Interviewer: The target is an SprT-like domain-containing protein from Bacteria candidate phyla, possibly just one domain of it: MSDILDPRHEALVAHLFTRACMVLGMPGFELRPLRRRVRGVGKLHSYKLGYTKLGEKRVTVDLYTPRTMKPRKLDAILRVICHEFAHHQAPPRVYRHGFRLVRMAHHPPFWMQYKKNVAALVRDESLGRYFSAPTP

The starting nanobody, numbered sequentially along its chain, is: EVQLVESGGGVVQPGGSLRLSCAASGSISEFPLVAWYRQAPGKQRELVALIVSGKRITSADSVKGRFTISRVNAKDTVYLQMNSLRPEDTALYYCYMFSVRGGEELDYWGQGTLVTVSS

Designer: Every structure and binding outcome here comes from prediction, and nothing is measured.

Interviewer: The first trial is R56Y. What does that swap do?

Designer: Arg56, in the binder's CDR2, rests against target Ile4, close to the like-charged target Arg35. Tyrosine is expected to make little difference, so the starting design remains the current lead. Tyr56 has no lasting contact with the target; perhaps relief from repulsion offsets the lost packing.

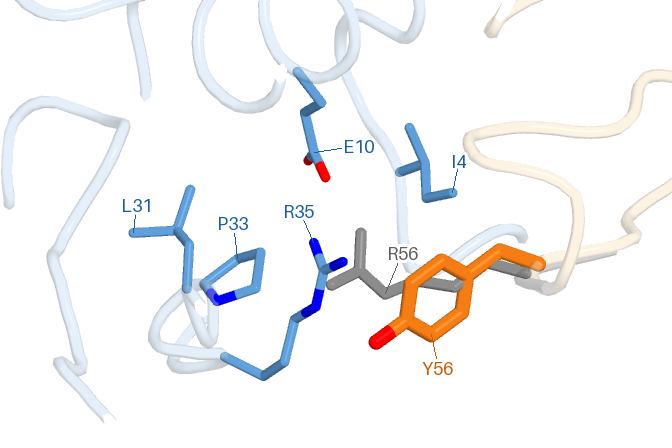
R56Y near target Ile4 and Arg35, with the old side chain in gray, the new one in orange and target residues in blue. The close-ups each come from a single predicted structure, whose polar contacts are dashed; some don't hold up in repeat predictions, and the text doesn't count them.

Interviewer: What about R56L with G103R?

Designer: Besides Arg56, this changes CDR3's Gly103, whose backbone hydrogen-bonds to target Arg129. Predicted binding stays about level, and neither swap is kept. Leu56 still meets Ile4, while Arg103 preserves the backbone bond and adds a hydrogen bond to target Glu125's backbone. The repulsion near Arg35 may simply matter little.

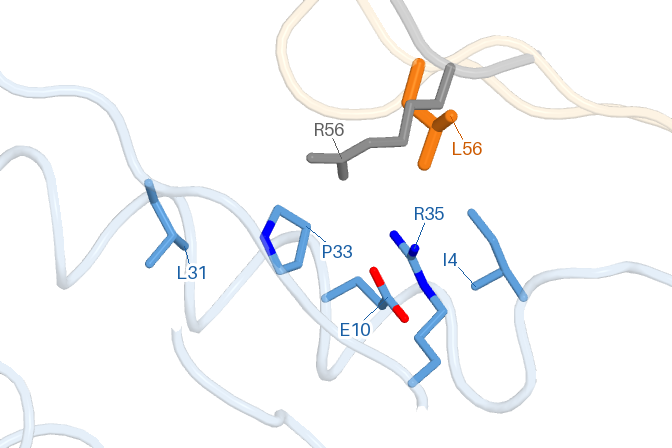
R56L with target Ile4, Glu10 and Arg35.

Interviewer: And L50I with E104P?

Designer: Leu50 in CDR2 lies against target Pro7, and Glu104 in CDR3 only grazes target Arg129. The pair is expected to hurt and is dropped. Ile50 still meets Pro7, but Pro104 makes no consistent contact. Binder Val100 gains target Leu12, and binder Glu105 packs against target Tyr130 while losing its packing and salt bridge with target Arg8. Proline restricts the backbone, so it may pull its neighbor out of position.

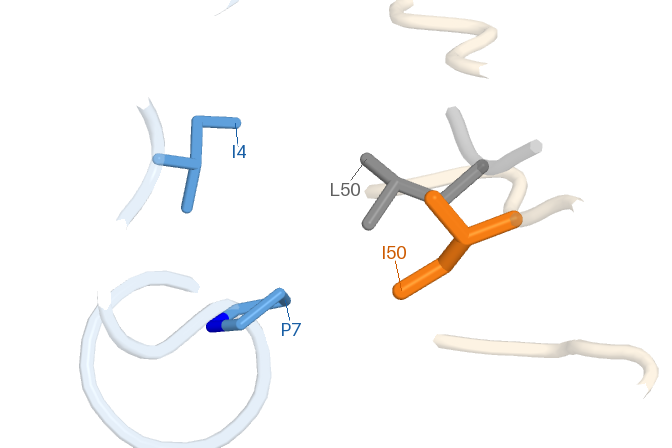
L50I with target Ile4 and Pro7.

Interviewer: How do V52F and R56K fare together?

Designer: Val52 in CDR2 touches target Ala11, and Arg56 sits by Ile4. This combination is expected to help, and it becomes the current lead. Phe52 covers both Ala11 and target Glu10, while Lys56 has no persistent contact. The larger ring plausibly covers more of the target helix, though neither swap is tried alone.

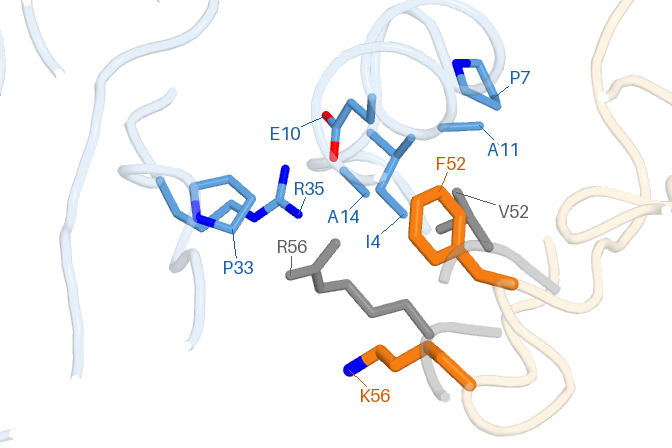
V52F and R56K with target Ile4, Pro7, Glu10, Ala11 and Arg35.

Interviewer: What happens with Y96L and F98S?

Designer: Both are in CDR3: Tyr96 brushes target Arg8, and Phe98 nestles against target Arg8, Ala11 and Leu12. These swaps are expected to hurt badly, so the lead stands. No reliable bound arrangement emerges. Small, polar serine probably leaves that patch uncovered, but Leu96 could contribute too.

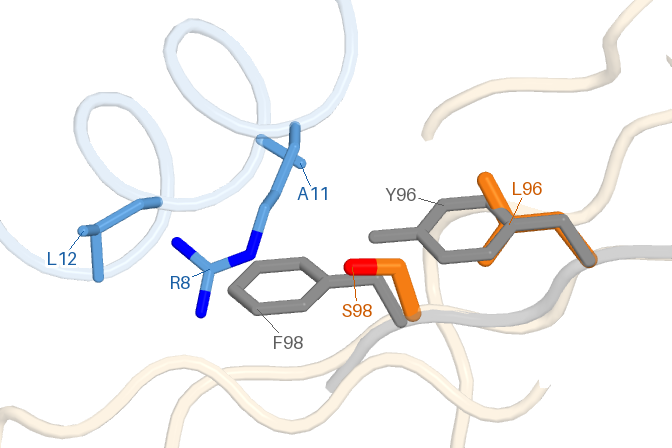
F98S and Y96L overlaid on the lead's pose, with target Arg8, Ala11 and Leu12.

Interviewer: And E105N by itself?

Designer: Binder Glu105 lies along target Arg8 and Leu12, forming a salt bridge to Arg8 and a hydrogen bond to target Tyr130. Asparagine is expected to hurt severely and is discarded. The binder can no longer be placed with confidence. Shorter and uncharged, asparagine cannot form the salt bridge and may not reach Tyr130.

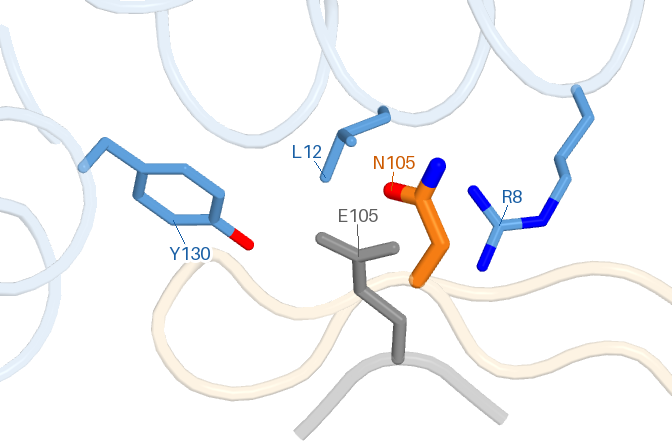
E105N overlaid on the lead's pose, with target Arg8, Leu12 and Tyr130.

Interviewer: What do L33E and G103Y do?

Designer: Leu33 in CDR1 contacts target Pro7 and Ala11, and Gly103 has its backbone bond to Arg129. Together they are expected to hurt a great deal, leaving the lead unchanged. The modelled complex is too uncertain to show contacts. A charge against nonpolar proline and alanine is a likely problem, although Tyr103 may share the blame.

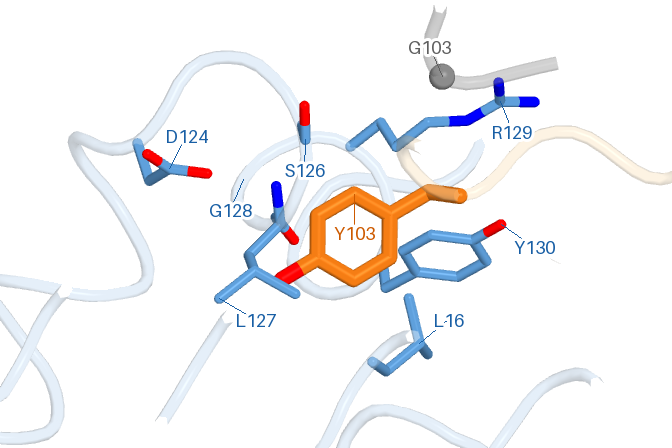
G103Y overlaid on the lead's pose, with target Leu16, Arg129 and Tyr130.

Interviewer: How about F98W with D107R?

Designer: Phe98 covers the patch around target Ala11, and CDR3's Asp107 forms a salt bridge with target Arg8. Again the swaps are expected to hurt heavily, and both are dropped. No dependable pose is found. Arg107 would bring a positive charge toward Arg8, and tryptophan might crowd the helix; their effects cannot be separated.

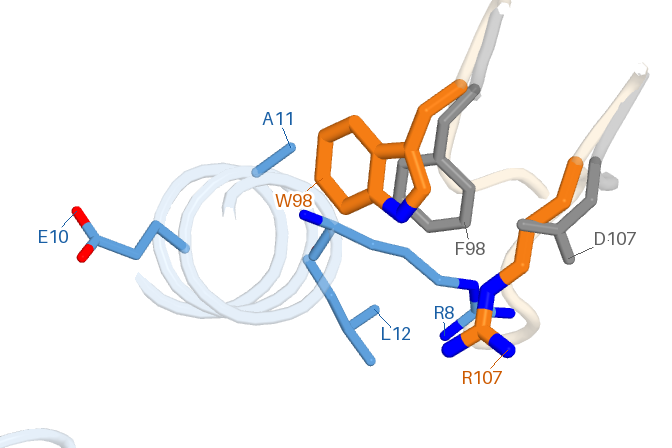
F98W and D107R overlaid on the lead's pose, with target Arg8, Ala11 and Leu12.

Interviewer: And Y96Q with G103N?

Designer: Tyr96 has only slight contact with target Arg8, and Gly103 binds Arg129 through its backbone. This variant is expected to hurt sharply and is set aside. Its placement is uncertain, and the old contacts do not explain why. Since position 103 accepted arginine earlier, glycine is not essential there. Tyr96 may support the binder's own structure, but that is a guess.

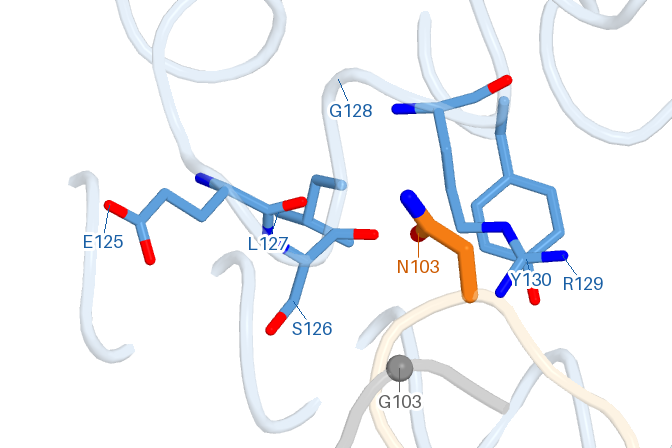
G103N overlaid on the lead's pose, with target Glu125, Arg129 and Tyr130.

Interviewer: What comes of F98V and V100D?

Designer: Phe98 sits on target Arg8, Ala11 and Leu12, and Val100, further along CDR3, leans on target His15. The pair is expected to hurt greatly, so the lead holds. There is no convincing docked structure. Valine offers less surface than phenylalanine, and aspartate is costly to bury; either could be responsible.

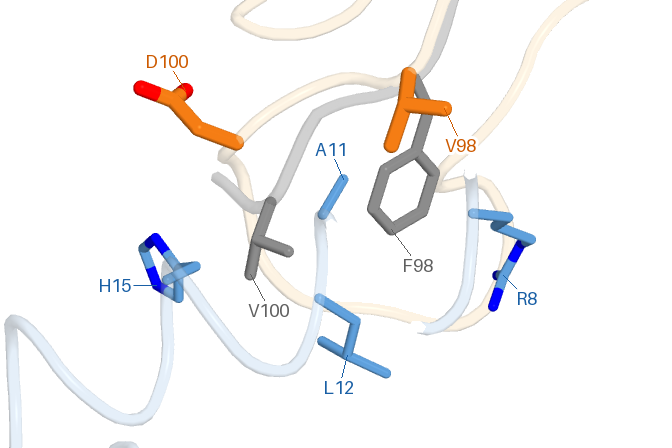
F98V and V100D overlaid on the lead's pose, with target Arg8, Ala11, Leu12 and His15.

Interviewer: What about S59T with E105V?

Designer: Ser59 in CDR2 skims target Met1, while Glu105 engages target Arg8, Leu12 and Tyr130. These swaps are expected to hurt badly and are not kept. Thr59 has no stable contact, and Val105 retains only Leu12, though Gly103 gains a backbone hydrogen bond to Tyr130. As with asparagine, losing glutamate's charge and reach is the likely cause.

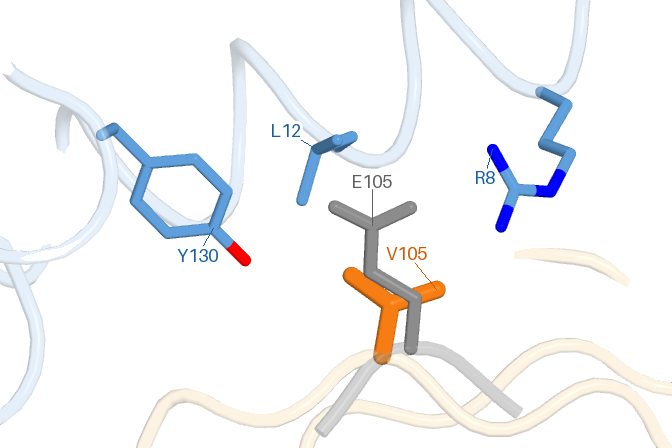
E105V with target Arg8, Leu12 and Tyr130.

Interviewer: How do G54S and T58D turn out?

Designer: Both lie in CDR2, where Gly54 has no regular target contact and Thr58 rests on target Met1. They are expected to help, and both join the current lead. Ser54 stays clear of the target, and Asp58 just brushes target Ser2 and Ile4. Elsewhere, binder Pro32 now meets target Ala11 and His15, and Phe52 gains Pro7. The benefit may come from a shift in how the loops sit.

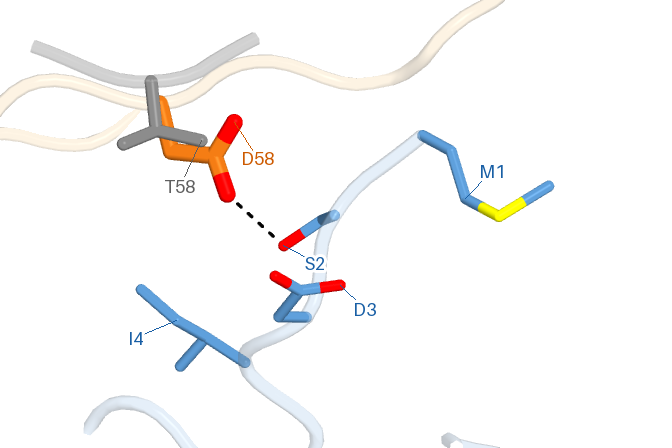
T58D with target Met1, Ser2, Asp3 and Ile4.

Interviewer: And F52I with V100S?

Designer: Phe52 now spans target Ile4, Pro7 and Ala11, and Val100 touches target His15. The combination is expected to hurt, so the lead is retained. Ile52 reaches only Ala11, whereas Ser100 keeps His15 and adds a backbone hydrogen bond to it. Binder Leu33 gains Arg8, but Phe98 loses Ala11. Reduced nonpolar coverage probably outweighs the gains.

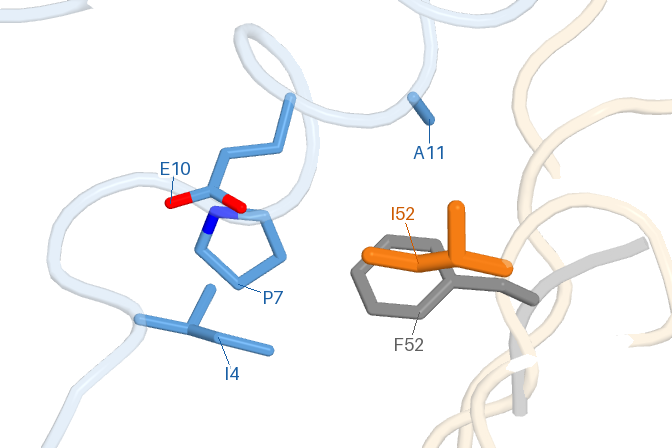
F52I with target Ile4, Pro7, Glu10 and Ala11.

Interviewer: What does D107S do alone?

Designer: Binder Asp107 pairs with target Arg8 through a salt bridge. Serine is expected to hurt severely and is not adopted. The prediction no longer settles on a trustworthy pose. Glu105 is still present, so Arg8 seems to need both acidic partners.

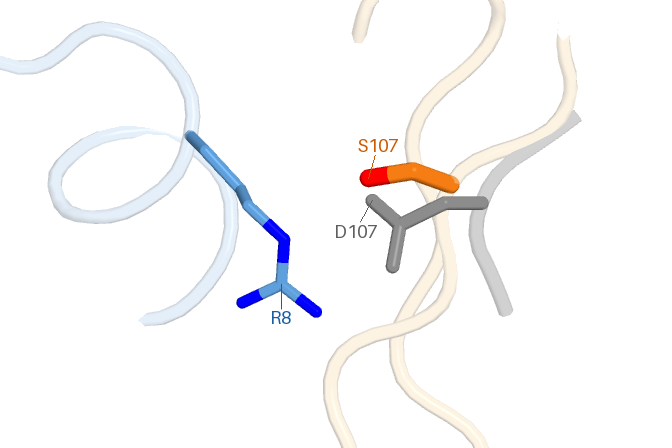
D107S overlaid on the lead's pose, with target Arg8.

Interviewer: And P32L?

Designer: Pro32 in CDR1 sits against target Ala11 and His15. Leucine is expected to help, making this the current lead. Leu32 touches His15 but no longer Ala11, so the contacts alone do not explain the gain. It may fit the histidine better or let the loop relax.

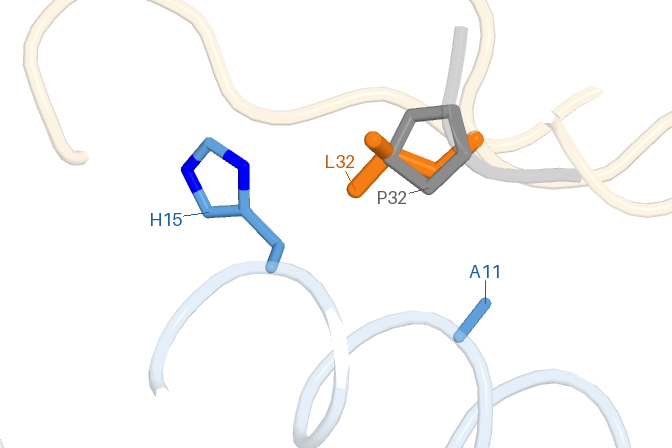
P32L with target Ala11 and His15.

Interviewer: Which design is best overall?

Designer: The one carrying P32L, V52F, G54S, R56K and T58D. It is predicted to bind far better than the start, with a confidently modelled interface: EVQLVESGGGVVQPGGSLRLSCAASGSISEFLLVAWYRQAPGKQRELVALIFSSKKIDSADSVKGRFTISRVNAKDTVYLQMNSLRPEDTALYYCYMFSVRGGEELDYWGQGTLVTVSS

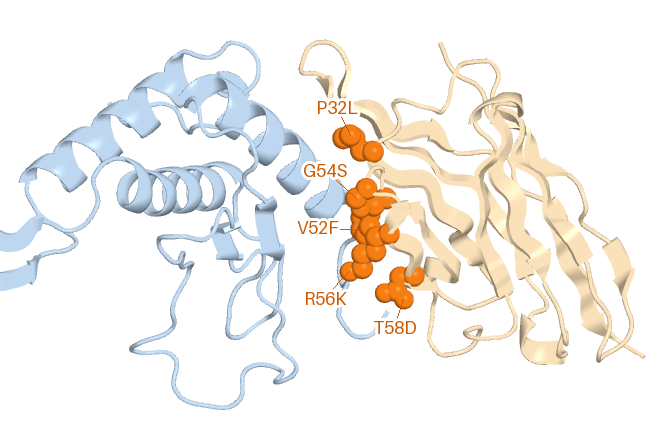
The whole final complex, with the target in pale blue, the binder in pale orange and side chains that differ from the start as orange spheres.

Interviewer: What does this target want from a binder?

Designer: The predictions favor acidic side chains around target Arg8, supplied by binder Glu105 and Asp107, with Glu105 also hydrogen-bonding to target Tyr130. This is the firmest lesson, since a single neutral swap at either position is expected to hurt greatly.

They also favor nonpolar cover along the target's first helix and the tail before it. Binder Phe98 covers Arg8, Ala11 and Leu12, and Phe52 spans Ile4, Pro7, Glu10 and Ala11. Binder Leu33 and Leu50 meet Pro7, Leu32 and Val100 meet His15, and Leu47, Leu50 and Asp58 contact Met1. Binder position 103 offers its backbone to target Arg129, while position 56 tolerates varied side chains.

Above all, the predictions argue against removing either acid. With less certainty, because those swaps come in pairs, they discourage replacing Phe98 or Tyr96, shrinking Phe52, putting acids at 33 or 100, or placing proline at 104.